Client: A tryptophan on a loop stands out at this site on a bacterial ABC transporter ATP-binding protein, with other greasy residues nearby and charged ones around them.

The target is: MPAWLCSNAICSVRERSNPRGPRTMAPSISPAAGTDGVAARISDVVMEFQTTSGPVRGLDDVSLELREGEFLVLVGRSGSGKTTALNVLAGLHTATIGEVSVLAQPPVAARPQLGYMFARDALLPWRTALKNVEFGLEVRGFAKSERRALARDYLDLVSLKRFADNYPSQLSQGQRQRVALARTWAPSPKILLMDEPFSALDAQTRESLHEEFVRMWAADKKSVVFVTHDLNEAITLADRILVFKDGKIAKEFSIPFARPRDLVDITADRTARDIYHEIRQLLYQH

The starting minibinder is: MSLMEQLIELDKKYSQILDGEITDKDEFRAVRKRAFEILPKVLDPKMKQIFVEEVIYRAEEKL

The two are predicted to dock like this:
């Protein structure tokens, strides 16, 4: 692919560029600061990619909000726009049109407070597990001894303290994803952006890592955007699901189940099955 | 020197810049030039962009 649009050519710092606060959720009601806070917002975003056949819209007039402490799941088929939306929030793509605000800032400015986790663990192969977990702490200026101690604590949290000195090539796939989870969490980000983080794992390993991730999230509620193609995973994790189709949001679902949830109970629940089938119809019907 | 050994050396230099142990701008520029030569050989585009944004630019700010 020739031209790369990752250069930061359009980065509005205008925190008031939304002309009317359509976020009118009860400004006159006795508001507690942050109770209806928006952690991230995409407004009227178009994302065009240059291809040999001309421009293609990866996002075609998409608007979404992530609320503080919310677990938002994006689902869709390959090429539907869900990963593009995540990358726009991450500042890895600059929106062609529209506005993007993350923690009331442009995405690139907010990046020190974001955690990004990929389907492939994306560990630095020249670093040990410990040094991989240190990565975000080091960039954020933690002193050497402090960041090392914290990184060990996070490796312990994911049950990998004994493998601290191992390189990624010496770890199983599941162990590498546990290191990636610890690395993502260690800098204490306010927002997690997760791109099919468990899709490459076998069923038992995925279930185990799900349980650890959910436990970590329950203890320290972060705002999450989670991209998946697995509808049962989506219904198990989400507060809301956005269904992406052809670069647009086709529908939104509010998930009614109390936490904690598990995959077995969700796959057997009639209401969850109804949601599953409705989403599936949206994805595979016209 | 193997590609992995070169990456380990590069990584050590960036850590030293981030920790304030290297403050020479010419040394930083040499390290940055080497990084742009090597990193595309081992990192996918997403991780390269993140490494550039989180490490290279933050190291630059320290200088």
């Amino acid at each position: 692919m020739p031209a790369w649009l990752c250069s930061n050519a359009i980065c509005s710092v205008r925190e008031r560029s939304n002309p009317r606060g359509p976020r009118t959720m009860a400004p006159s009601i006795s508001p507690a600061a942050g109770t209806d806070g928006v952690a991230a917002r995409i407004s009227d975003v178009v994302m065009e990619f240059q291809t040999t056949s001309g421009p293609v819209r990866g996002l075609d007039d998409v608007s979404l909000e992530l609320r503080e402490g919310e677990f938002l799941v994006l689902v869709g088929r390959s090429g539907s726009g869900k990963t593009t939306a995540l990358n726009v929030l991450a500042g890895l793509h600059t929106a062609t049109i529209g506005e993007v605000s993350v923690l009331a800032q442009p995405p690139v400015a907010a990046r020190p407070q974001l955690g990004y986790m990929f389907a492939r663990d994306a560990l630095l192969p020249w670093r040990t597990a410990l040094k991989n977990v240190e990565f975000g702490l080091e960039v954020r200026g933690f002193a050497k001894s402090e960041r090392r101690a914290l990184a060990r604590d996070y490796l312990d949290l994911v049950s990998l303290k004994r493998f601290a000195d191992n390189y990624p090539s010496q770890l199983s796939q599941g162990q590498r994803q546990r290191v990636a989870l610890a690395r993502t969490w260690a800098p204490s980000p306010k927002i997690l952006l997760m791109d099919e983080p468990f899709s490459a794992l076998d069923a038992q390993t995925r279930e185990s890592l799900h349980e650890e991730f959910v436990r970590m999230w329950a203890a320290d509620k972060k705002s999450v955007v989670f991209v998946t193609h697995d509808l049962n995973e989506a219904i198990t994790l989400a507060d809301r699901i956005l269904v992406f189709k052809d670069g647009k949001i086709a529908k939104e679902f509010s998930i009614p189940f109390a936490r904690p949830r598990d995959l077995v109970d969700i796959t057997a629940d009639r209401t969850a099955r109804d949601i599953y089938h409705e989403i599936r119809q949206l994805l595979y019907q016209h | 020197m193997s590609l992995m050994e070169q990456l380990i050396e590069l990584d050590k230099k960036y850590s030293q810049i981030l920790d304030g142990e290297i403050t020479d701008k010419d040394e930083f520029r040499a390290v940055r030039k080497r990084a742009f030569e090597i990193l595309p050989k081992v990192l996918d585009p997403k991780m390269k962009q993140i490494f550039v944004e989180e490490v290279i630019y933050r190291a630059e700010e320290k200088l």

Consultant: That is the target's Trp126, which binder helices 1 and 2 meet, while helix 3 lies across Phe118, Phe135 and Arg111. Every structure and outcome here is computed, not measured.

Client: First, the binder's Asp44 to Ser. This loop residue has no lasting target contact.

Consultant: The edit is predicted to stabilize the complex and starts our working design. Ser44 makes no steady contact either, but the binder shifts, bringing Lys46 against the target's Tyr116 and Ile50 against its Leu92. The benefit may be indirect.

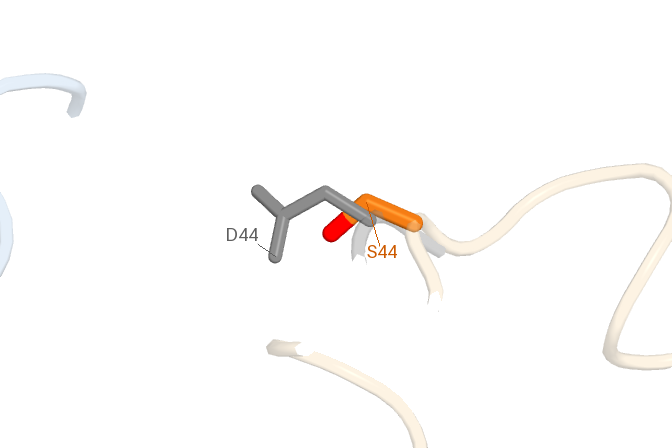
Asp44 to Ser, old side chain gray and new orange, with no target residue (blue in these close-ups) near enough to draw. Throughout, dashed lines are the polar contacts of just the one model drawn; the text follows the consensus of the predictions, so the two can differ.

Client: Next, Leu39 to Ile in helix 2 and Leu43 to Lys in the following loop. Both leucines touch the target's Trp126.

Consultant: This mutant scores below the working design and is dropped. It has no reliable modelled pose. A charge beside the ring could be costly, but the edits cannot be separated.

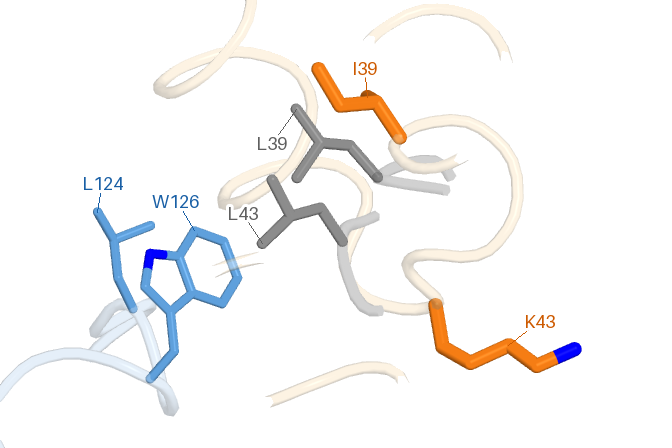
Leu39 to Ile and Leu43 to Lys, overlaid on the earlier pose beside target Leu124 and Trp126.

Client: What about Leu43 to Thr alone, at that same Trp126 contact?

Consultant: Predicted affinity decreases sharply, so Leu43 stays. The binder's placement is again uncertain. Threonine is probably too short and polar to cover this greasy patch.

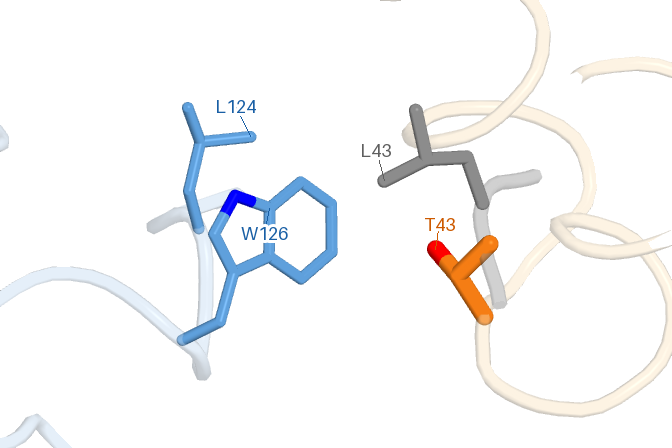
Leu43 to Thr, with target Leu124 and Trp126.

Client: Glu53 to Phe, in helix 3? The glutamate currently rests against the target's Trp4.

Consultant: That is computed to be unfavorable, and we keep Glu53. The binder moves, Phe53 lies against the target's Arg111, and Ile50 leaves Leu92. Binder Glu54 gains a salt bridge to target Arg140, but the bulky ring may disturb the helix's fit.

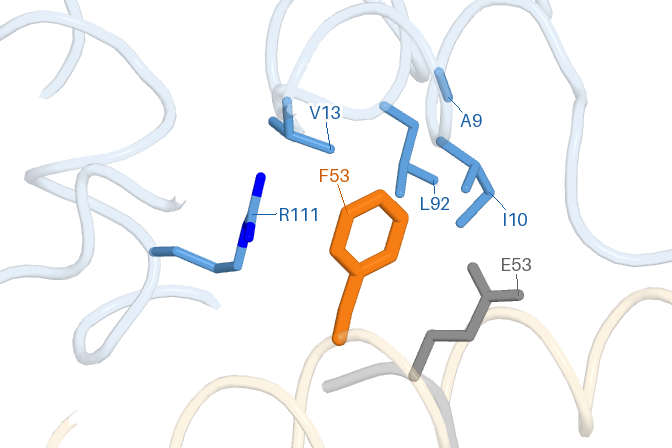
Glu53 to Phe, the old binder overlaid on the new pose, near target Leu92 and Arg111.

Client: Leu18 to Val, where helix 1 leans on the target's Glu138?

Consultant: It gives a poorer predicted binder and is set aside. Valine still touches Glu138, but the pose changes. Binder Ser15, Glu21 and Lys46 lose their polar links to Glu138, Lys144 and Tyr116, respectively. Shorter and less suited to helices, valine may seat this end differently.

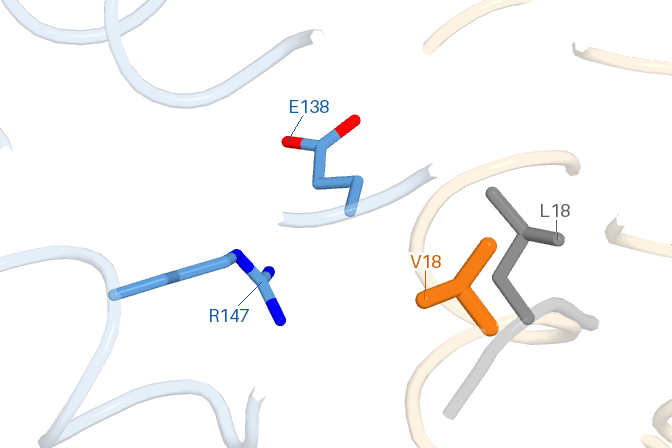
Leu18 to Val, with target Glu138 and Arg147.

Client: Leu7 to Ala? That helix 1 leucine also contacts Trp126.

Consultant: Predicted affinity increases, and Ala7 joins the working design. Alanine still touches the ring, and its small size seems to let the binder resettle. Ile8 reaches Trp126, Leu43 reaches the target's Leu124, and Ser44 hydrogen-bonds to the backbone of its Asp121, although a little packing is lost elsewhere.

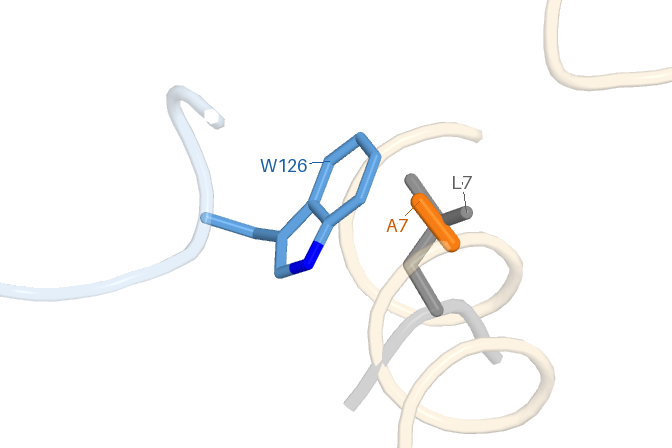
Leu7 to Ala, with target Trp126.

Client: Now Ile22 to Leu, Glu54 to Asp and Arg58 to Lys. Ile22, in a loop, has no steady partner. In helix 3, Glu54 pairs with the target's Arg111 and Arg140, while Arg58 hydrogen-bonds to its Val139 backbone, near Arg140's like charge.

Consultant: Together they are predicted to destabilize the complex, so none is kept. Leu22 stays clear of the target, Asp54 pairs only with Arg111, and Lys58 touches Val139 without the hydrogen bond. Ser44 also leaves Asp121. Any of these losses could contribute.

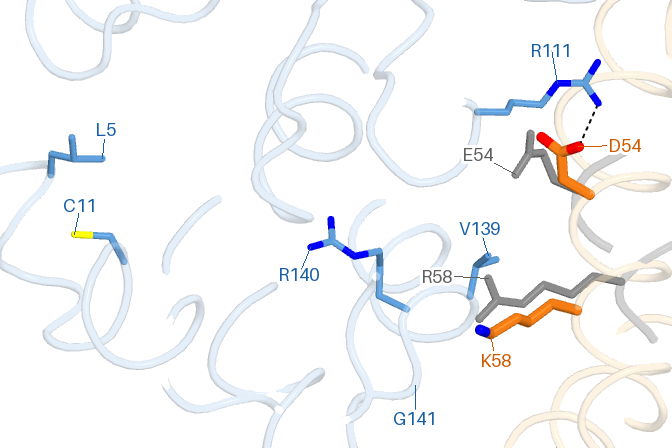
Glu54 to Asp and Arg58 to Lys, with target Arg111, Val139 and Arg140.

Client: And Glu54 to Asp by itself, between those arginines?

Consultant: This mutant also scores below the working design, which keeps Glu54. Aspartate holds Arg111 and touches Val139, but loses Arg140, probably for lack of reach.

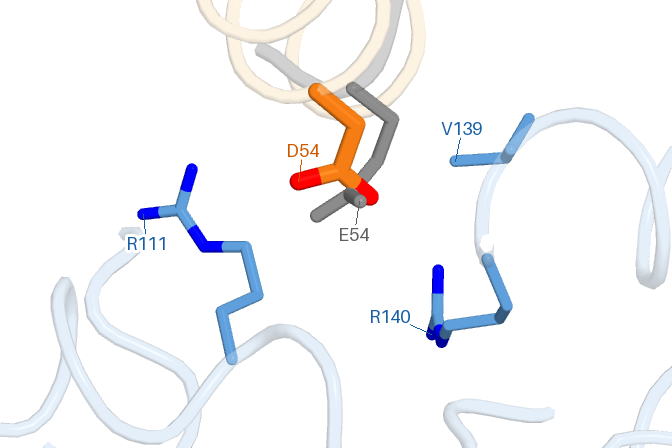
Glu54 to Asp, with target Arg111, Val139 and Arg140.

Client: Take Phe51 to Tyr, Glu53 to Leu and Glu54 to Asp. Phe51 sits against the target's Phe135, and both glutamates now form salt bridges with Arg111.

Consultant: The combination is computed to be favorable, and all three edits carry forward. Tyr51 touches Leu124 as well as Phe135, Leu53 lies along Arg111, and Asp54 keeps that salt bridge. Binder Gln49 gains a hydrogen bond to Leu92's backbone, and Arg58 meets the target's Pro112. Since Asp54 alone was unfavorable, its companions probably compensate, though neither can be singled out.

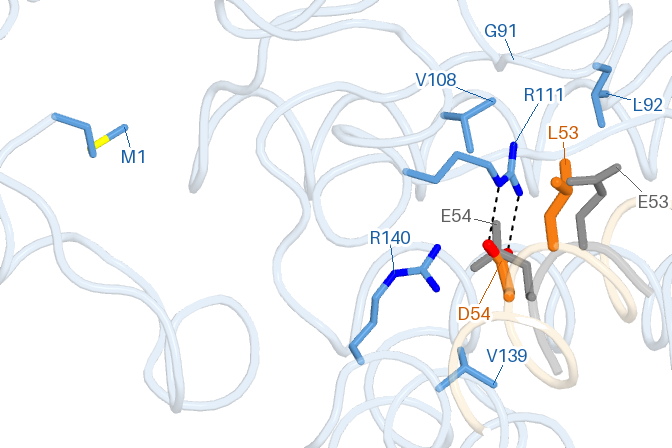
Glu54 to Asp and Glu53 to Leu, with target Leu92, Arg111, Val139 and Arg140.

Client: Leu10 to Ile, a helix 1 position without a steady target contact?

Consultant: Predicted affinity is essentially unchanged, so Leu10 remains. Binder Leu39 picks up contact with Trp126, but Ile10 stays off the interface, where a conservative swap plausibly matters little.

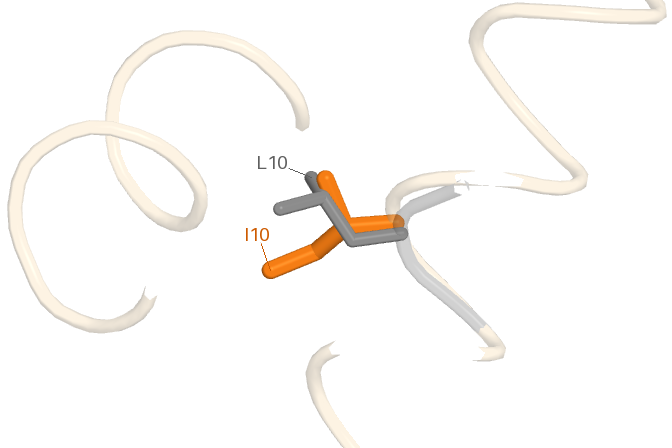
Leu10 to Ile, with no target residue close enough to draw.

Client: Asp54 to Ser, at the salt bridge with Arg111?

Consultant: That mutant is a much poorer predicted binder, and Asp54 stays. Serine touches Val139 but has no charge to offer Arg111. Lys46 also loses Tyr116, and Arg58 loses Pro112. An acid here appears to anchor helix 3.

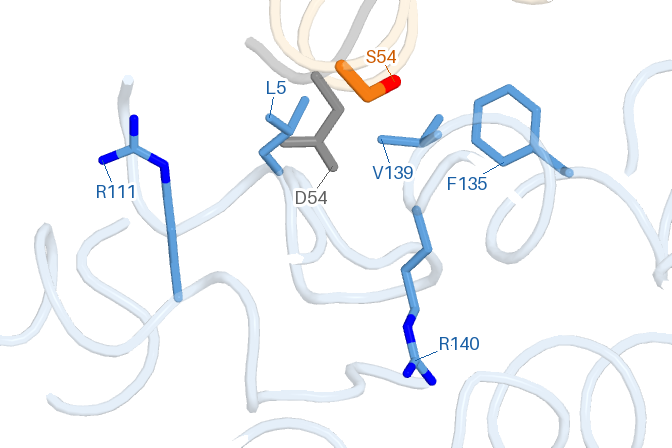
Asp54 to Ser, with target Arg111, Phe135, Val139 and Arg140.

Client: Consider Ser15 to Tyr, Leu43 to Met and Val55 to Trp. In helix 1, Ser15 hydrogen-bonds to the target's Arg127 and Glu138. Leu43 covers Leu124 and Trp126, and Val55 in helix 3 meets Phe135.

Consultant: The mutant scores far below the working design and is discarded. In a shifted pose, Tyr15 rests on the target's Lys131 and Glu138 without serine's hydrogen bonds, Met43 retains only Trp126, and Trp55 finds no stable partner. The large rings may fit poorly, but no single edit can be blamed.

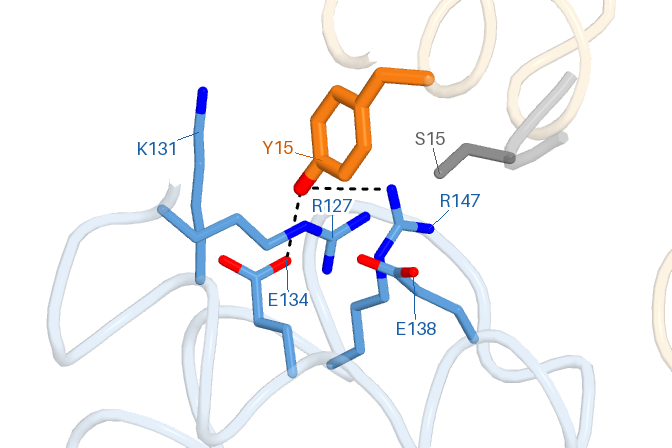
Ser15 to Tyr, with target Arg127, Lys131 and Glu138.

Client: Arg58 to Tyr? The arginine touches Pro112 and hydrogen-bonds to Val139's backbone.

Consultant: It is predicted to destabilize the complex greatly, so we retain Arg58. Tyrosine contacts Pro112 and Val139 but, like lysine earlier, misses the hydrogen bond. Arginine's long reach and hydrogen-donating tip seem to suit that backbone.

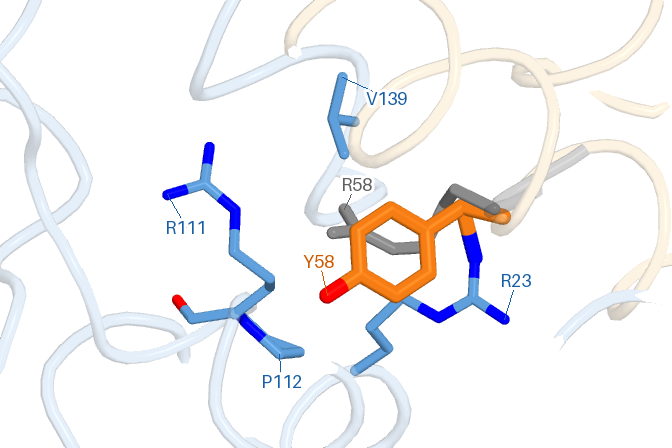
Arg58 to Tyr, the old binder overlaid on the new pose, near target Arg111, Pro112 and Val139.

Client: Ile8 to Thr with Phe28 to Ala? Ile8 touches Trp126 from helix 1, while Phe28 in helix 2 has no steady target contact.

Consultant: The pair gives a better predicted binder, and both edits are kept. Thr8 only grazes Trp126 and Ala28 remains off the interface, but Leu39 and Tyr51 now reach the ring. The helices may settle differently around it, though which edit helps is unclear.

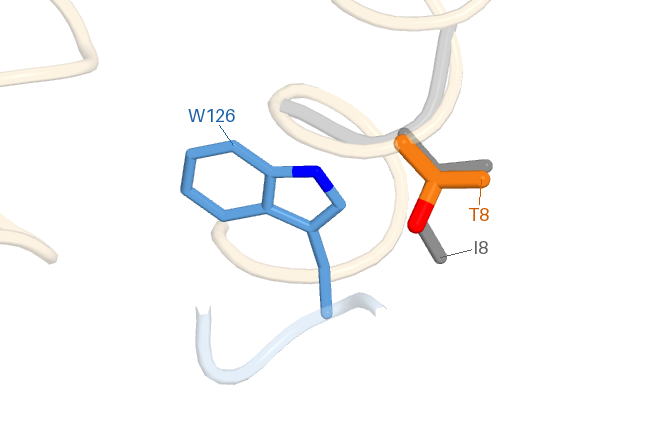
Ile8 to Thr, with target Trp126.

Client: Which design is best overall?

Consultant: That last mutant, which scores far above the start and has a confidently modelled interface. It carries Ala7, Thr8, Ala28, Ser44, Tyr51, Leu53 and Asp54.

Its sequence is: MSLMEQATELDKKYSQILDGEITDKDEARAVRKRAFEILPKVLSPKMKQIYVLDVIYRAEEKL

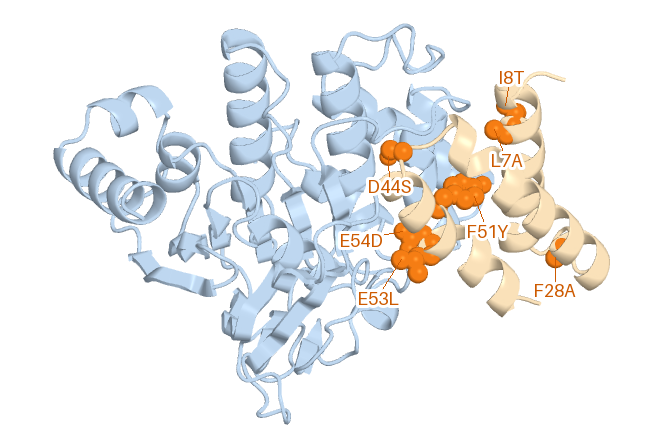
The final complex, target pale blue and binder pale orange, with side chains that differ from the start as orange spheres.

Client: So what does this target want from a binder?

Consultant: The predictions favor a snug, mostly nonpolar cradle for the target's Trp126, formed by binder Met4, Leu39, Val42, Leu43 and Tyr51, with a small residue at position 7. Along helix 3, Met47, Ile50, Tyr51 and Val55 cover the greasy surface of the target's Phe118, Leu124 and Phe135. An acid at binder position 54 suits Arg111, and arginine at 58 suits the Val139 backbone.

Around that core, binder Asp11, Asp19, Glu21 and Lys46 complement target Arg127, Arg147, Lys144 and Asp195, respectively, though these positions go unvaried. The predictions disfavor a short polar residue at binder position 43, valine at 18, loss of the charge at 54, and aromatic rings at 53 or 58.